# A minibinder for a putative phage DNA packaging protein

The target was a putative phage protein, possibly involved in DNA packaging.

Target sequence: MLESVKLALRVTISDFDEEIQGLIDAAKRDLSISGVDVIDETDPLIRRAIITYCKAHFGYDNPDAERLQASYESLKEHLSLSFEYRAVDDNATS

Starting binder: SEEQLEAEEKLAALFIELVDAMKAGASEEKILSILEKLRKVVEASGNEFYLKWFKRIYRNTMAALKAREAQ

Co-folded model of the target and the binder:
């Protein structure tokens, strides 16, 4: 996942790897909190969600951050509504 | 690759369209047209994981349509 995000950010050096991995982990956590329980890095929609999140949050004073966040939120909402990506209710409320 | 990144973006947009169409009660014809667009993007990608993903999406969508018809 790290290399795919680095490609999308156009980052080639390793100096940002820890920061980027932190954003990947944050994206996965945010998806899980929102009810997207199938976090499979081979799934094209999970990959797209993580990449969009990282693009919105990486760097400083990103002029596209609001648009990217809105895109992420829309995809996350649609995933959370899909049976393919949801856990059963008794799993969510313990 | 940049080609896989482009495919993922297209698949996400079409998936959102599919979910919205199903929620709106769109015709089977409309739903199948969206699924065909998804299939074309997946086949063009050459990615076996995306093909497996699409087969699951297709199967579940058709099951949902069948359930809708049965009331």
């Amino acid at each position: 996942m790290l290399e795919s995000v680095k490609l999308a950010l156009r980052v080639t050096i390793s100096d940002f790897d820890e920061e980027i991995q932190g954003l990947i982990d944050a994206a996965k956590r945010d998806l899980s909190i929102s009810g997207v329980d199938v976090i499979d890095e081979t799934d094209p929609l999970i990959r797209r969600a993580i990449i969009t999140y990282c693009k919105a949050h990486f760097g400083y004073d990103n002029p596209d951050a609001e648009r990217l966040q809105a895109s992420y939120e829309s995809l996350k909402e649609h995933l959370s509504l899909s049976f393919e990506y949801r856990a059963v209710d008794d799993n969510a409320t313990s | 690759s940049e080609e896989q990144l482009e495919a993922e973006e297209k698949l996400a947009a079409l998936f959102i369209e599919l979910v919205d169409a199903m929620k709106a009660g769109a015709s089977e014809e409309k739903i199948l047209s969206i699924l065909e667009k998804l299939r074309k993007v997946v086949e063009a990608s050459g990615n076996e994981f995306y093909l497996k993903w699409f087969k699951r999406i297709y199967r579940n969508t058709m099951a949902a349509l069948k359930a809708r018809e049965a009331q």

All structures and binding effects here were computed rather than measured, and they may be mistaken.

## Helix 1 against the target's H78 and R48

In trial 1, the binder with I16L+D20N was predicted to bind more weakly than the baseline, the best design so far. On the binder's helix 1, L16 still lay against target L75 and H78, and N20 kept the hydrogen bond to H78. Binder F15, however, lost touch with H78. Altered branching at 16 or the loss of charge at 20 may have disturbed the fit around this histidine.

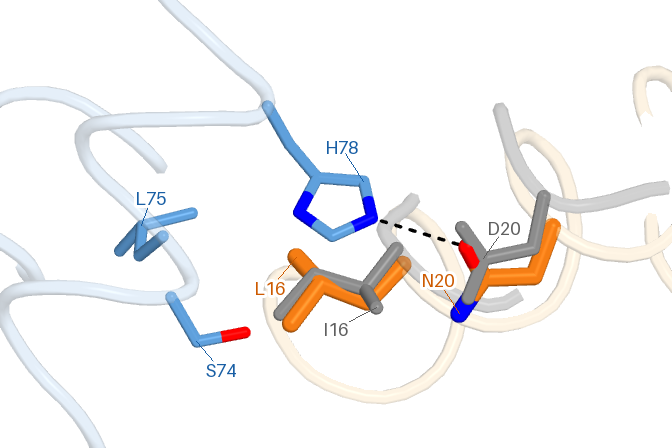
Binder replacements I16L+D20N beside target S74, L75 and H78, with old side chains gray, new ones orange and target residues blue. These views use one predicted model apiece and draw its polar contacts as dashes; the description keeps to bonds found in a majority of the models.

Trial 2, E8V+F15Q, was a large predicted regression, and no reliable bound arrangement emerged. Binder E8 had touched target P44, R47 and R48, forming a salt bridge with R47, while binder F15 had covered target L45, H78 and L79. Removing a ring from that largely nonpolar patch was plausibly costly, although valine could have contributed.

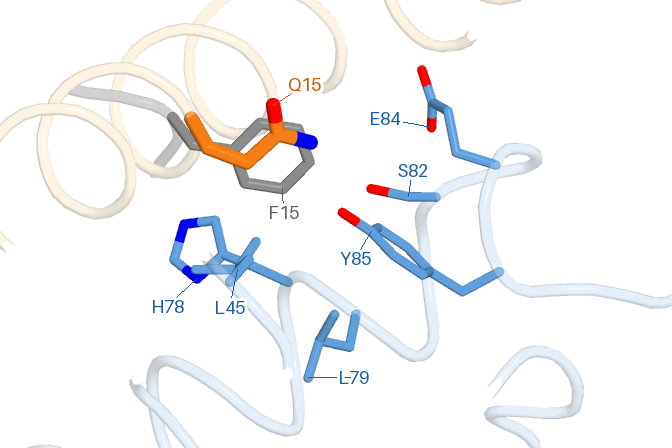
Binder F15Q among target L45, H78, L79 and Y85.

In trial 3, the predicted effect of E8S+Y50F was stronger binding. Binder S8 gave up the salt bridge but stayed against target P44 and R48. On helix 3, F50 kept the tyrosine's contact with P44 and also reached R47, and the backbone of binder L5 gained a hydrogen bond to R48. A smaller residue at 8 may have let the helices settle closer. Both replacements entered the baseline.

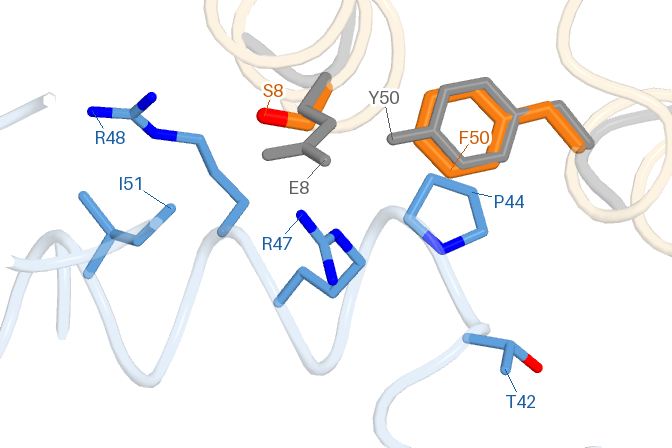
Binder E8S+Y50F near target P44, R47 and R48.

In trial 4, the binder carrying E2D+E9T was a weaker predicted binder than the baseline. Binder D2 preserved the salt bridge to target R10, and T9 hydrogen-bonded to target R48, where E9 had simply rested. Meanwhile, the bond from the binder's L5 backbone to R48 disappeared, so the new bond may have come at the expense of a more useful one.

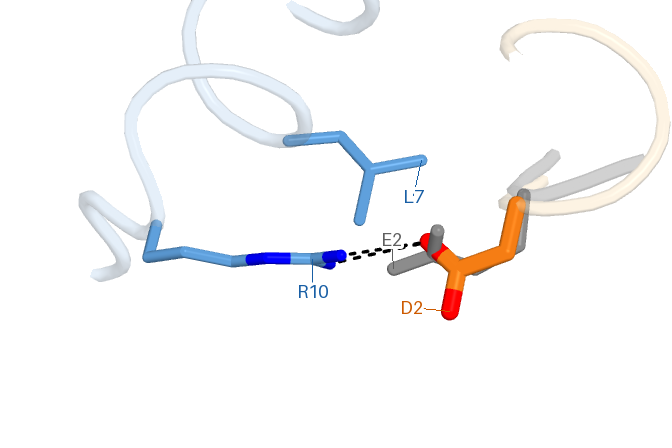
Binder E2D beside target L7 and R10.

Trial 5, S8A+A12L, marked a steep decline in predicted binding, leaving the complex without a dependable model. Binder S8 had sat against target P44 and R48, and A12 against R48 and L75. An alanine in contact with the target often leaves little spare room, so crowding by leucine was a reasonable suspicion, though the serine hydroxyl was lost too.

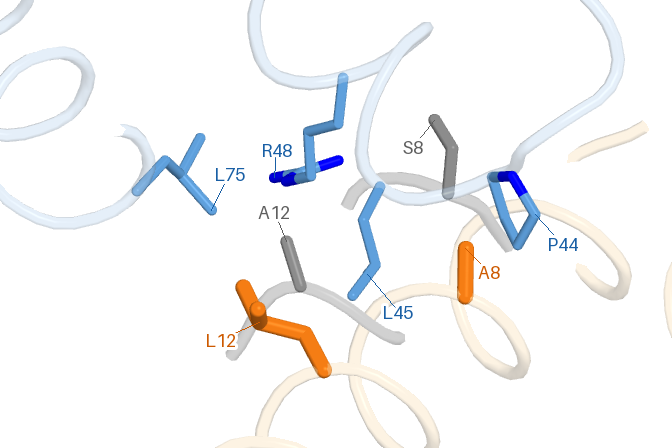
Binder S8A+A12L near target P44, L45, R48 and L75.

In trial 6, E9V+I16S was expected to weaken binding greatly, and the binder could not be placed with confidence. Binder E9 had leaned on target R48, and I16 on L75 and H78. Serine is short and polar, so it probably could not replace the nonpolar surface that isoleucine offered to L75.

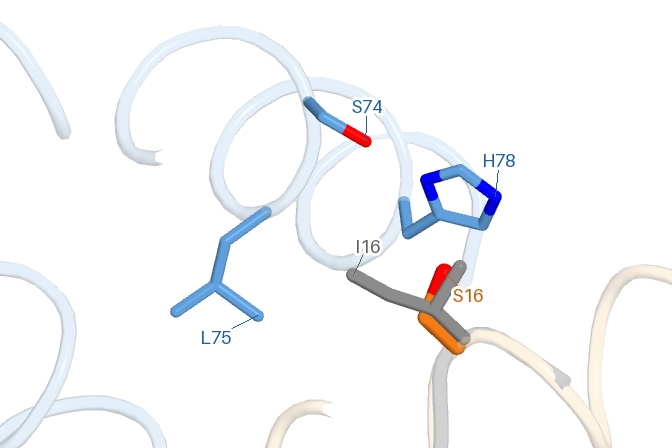
Binder I16S near target S74, L75 and H78, with the variant laid onto the earlier design's pose.

## Helix 3 and the ends of helix 1

In trial 7, the binder with L11Q+N60L was predicted to be far weaker than the baseline, with no trustworthy binding geometry. Binder L11 had made a nonpolar contact with target P44, and N60 a hydrogen bond to target E84. Glutamine put a polar group by the proline, and leucine could not hydrogen-bond to the carboxylate. Either mismatch might have been responsible.

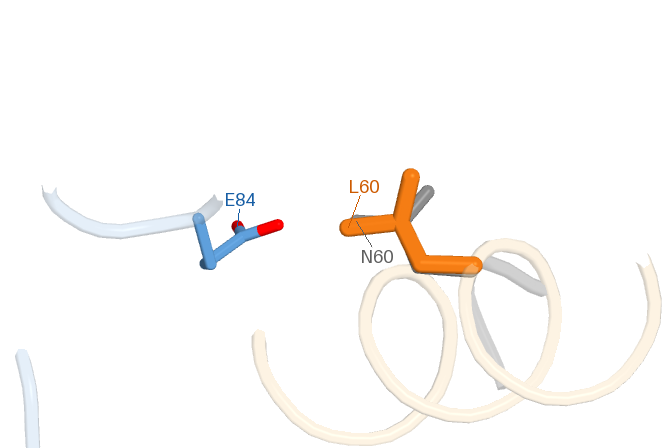
Binder N60L beside target E84, with the variant superimposed on the earlier design's pose.

Trial 8, E2M+I57Q, was a predicted improvement. Binder M2 exchanged the salt bridge with target R10 for contact with target L7. Binder I57 had merely rested against target E84, whereas Q57 hydrogen-bonded to it. Each new side chain suited its neighbor, nonpolar against leucine and a donor against glutamate, though their contributions could not be separated. Both were carried forward.

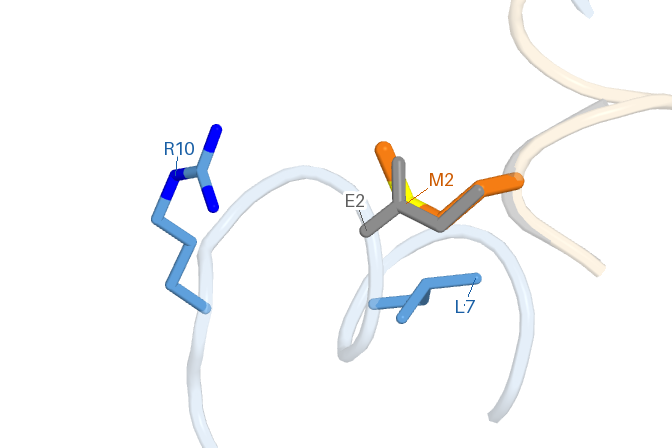
Binder E2M beside target L7 and R10.

In trial 9, the predicted result of A12R+K23W was much weaker binding, and no convincing complex was obtained. Binder A12 had nestled against target R48 and L75, while K23 had only grazed target L81. Arginine would bring bulk and positive charge next to R48. Together with trial 5, this suggested limited room at 12, although neither trial changed that position alone.

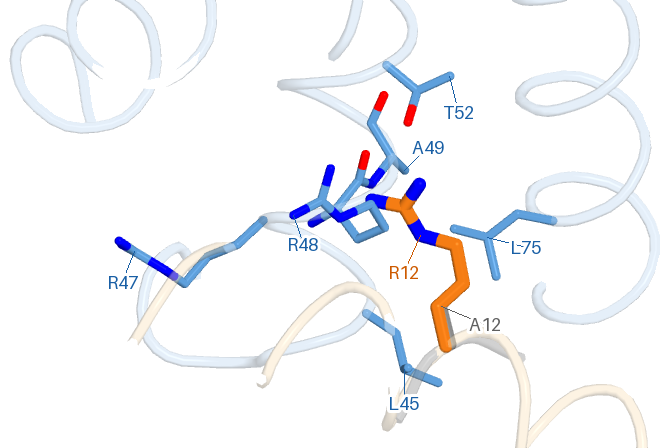
Binder A12R near target L45, R47, R48 and L75, with the variant laid onto the earlier design's pose.

In trial 10, the binder with Q4E+F49D was predicted to bind more strongly than the baseline. Binder Q4 had made no lasting target contact, and E4 only brushed target R47. Binder D49 touched target T42, as F49 had. The contacts explained little, though added negative charge may have complemented the target's arginines. Both replacements joined the baseline.

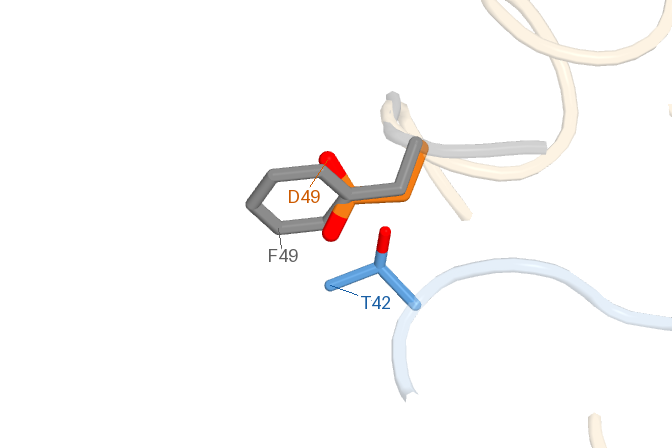
Binder F49D beside target T42.

## The periphery and the patch around target P44

Trial 11, K37Q+E48P, brought essentially no predicted change. Neither binder position 37 on helix 2 nor position 48 on helix 3 touched the target consistently, before or after, which probably explained the tolerance. The baseline was retained.

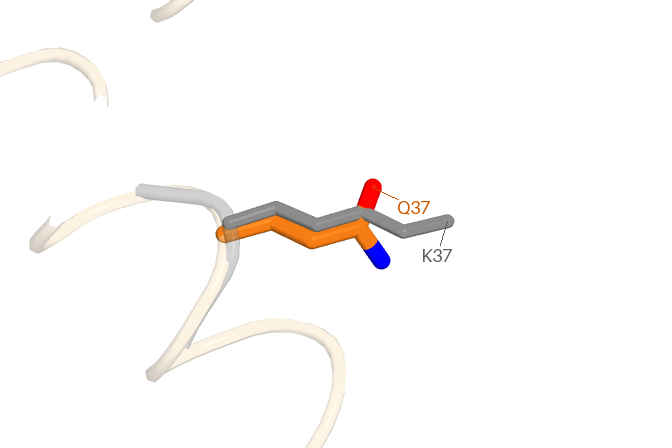
Binder K37Q, with no target residue close enough to be drawn.

In trial 12, V19L+F50L was expected to make binding much weaker. Binder L19 met target H78 as valine had, but L50 reached only target P44, losing R47. Other contacts went as well: binder S8 with P44, F15 with H78, and D49 with T42. The ring at 50 may have supported the surrounding interface, or the larger residue at 19 may have pushed helix 1 out of place.

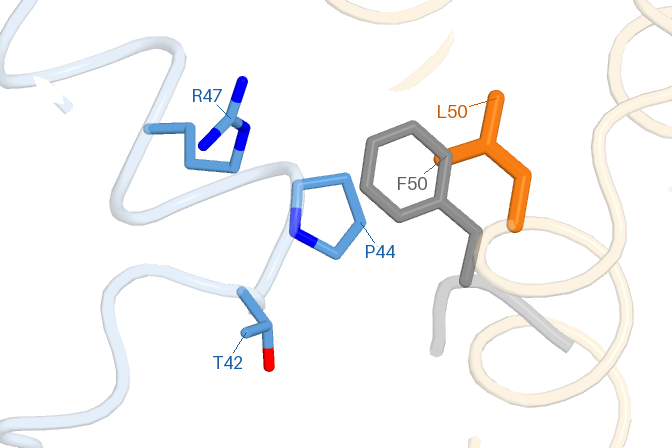
Binder F50L near target T42, P44 and R47.

In trial 13, the binder with L5I+S8Y fell far below the baseline in predicted binding. Binder I5 kept contact with target A8 but lost L7 and the backbone bond to R48. Binder S8 had by then been touching target P44 and hydrogen-bonding to R48; Y8 spread over P44, R47, R48 and I51 and bonded to R47 instead. Binder E9, F15 and K23 gained contacts with target R48, Y85 and L81, respectively, while F50 lost R47. The added contacts evidently did not compensate, perhaps because tyrosine displaced a better arrangement.

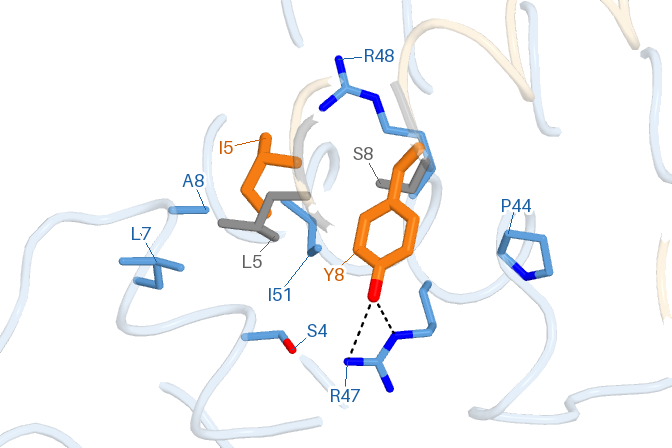
Binder L5I+S8Y near target L7, A8, P44, R47, R48 and I51.

## The middle of helix 1

Trial 14, E9G+K10Q, left predicted binding about level with the baseline, which was kept. Binder position 9 only skimmed target R48 as either residue, and position 10 had no steady partner. Binder S8 lost contact with target P44 at no apparent cost. Neither replaced side chain seemed essential.

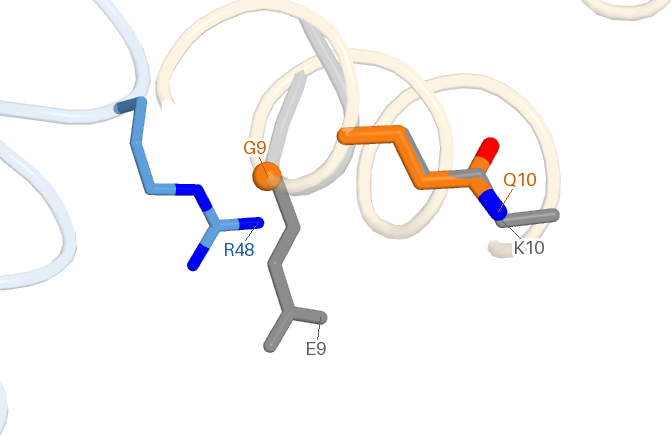
Binder E9G+K10Q, with target R48.

In trial 15, E9V+F15H was expected to make binding neither stronger nor weaker, and was not adopted. Binder V9 made fuller contact with target R48. Binder H15 stayed against target L45 and H78, lost L79, and hydrogen-bonded to H78 and E84. Binder S8, A12 and I16 lost contact with target P44, R48 and L75, respectively. Histidine retained a ring, and its new bonds may have offset the lost packing. The tolerance of E9V here also pointed toward I16S as the problem in trial 6.

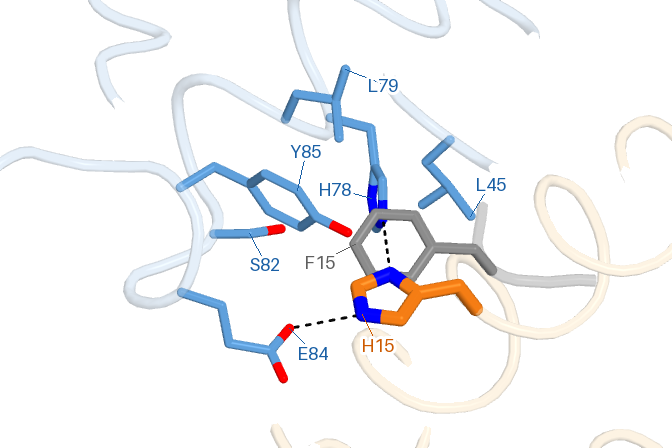
Binder F15H among target L45, H78, L79 and E84.

In trial 16, the binder with I16M+F50Y was comparable to the baseline in predicted binding and did not replace it. Binder M16 kept target L75 and H78 and added S74. Binder Y50 stayed on target P44 and hydrogen-bonded to R47 rather than lying against it. A nonpolar chain and an aromatic ring were preserved, which may have sufficed.

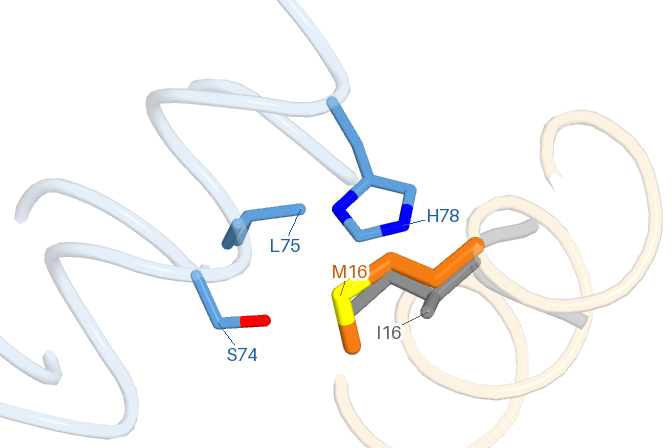
Binder I16M beside target S74, L75 and H78.

## The interface as a whole

The best design came from trial 10 and carried E2M+Q4E+E8S+F49D+Y50F+I57Q. It was predicted to bind far better than the starting binder, with a confidently modelled interface.

Final binder: SMEELEASEKLAALFIELVDAMKAGASEEKILSILEKLRKVVEASGNEDFLKWFKRQYRNTMAALKAREAQ

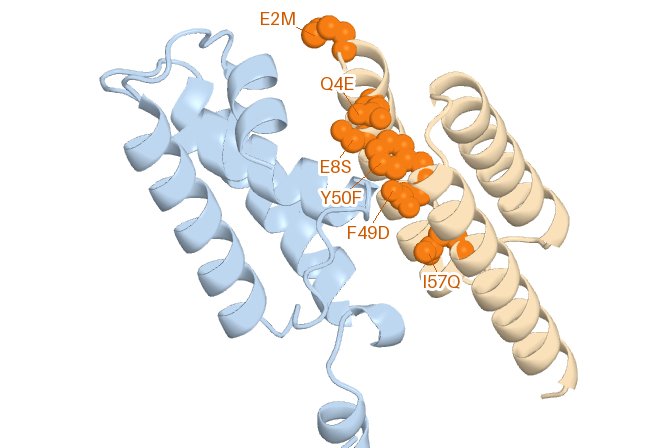
The final complex, with the target pale blue, the binder pale orange and side chains that differ from the start as orange spheres.

Because replacements came in pairs, preferences at single positions remained inferences. On binder helix 1, the predictions favored nonpolar M2 and L5 against target L7, L11 against P44, and a small serine at 8 that bonded to R48 alongside the L5 backbone. Against the target's L45, L75, H78 and L79, they favored alanine at 12, a ring at 15 and isoleucine or methionine at 16, with binder V19 and D20 also meeting H78.

On binder helix 3, they favored an aromatic residue at 50 by target P44 and R47, and hydrogen-bond donors at 57 and 60 facing target E84. Binder W53, never varied, covered target P44 and L45 and bonded to Y85. Acidic residues at binder positions 4 and 49 were favored as a pair, while 9, 10, 37 and 48 appeared more permissive.

The predictions argued against bulk at binder positions 8 and 12, losing the ring at 15 or 50, a small polar residue at 16, and reversing the polarity of 11 and 60 together. Side chains that matched their neighbors in size and chemistry appeared to matter more than extra contacts.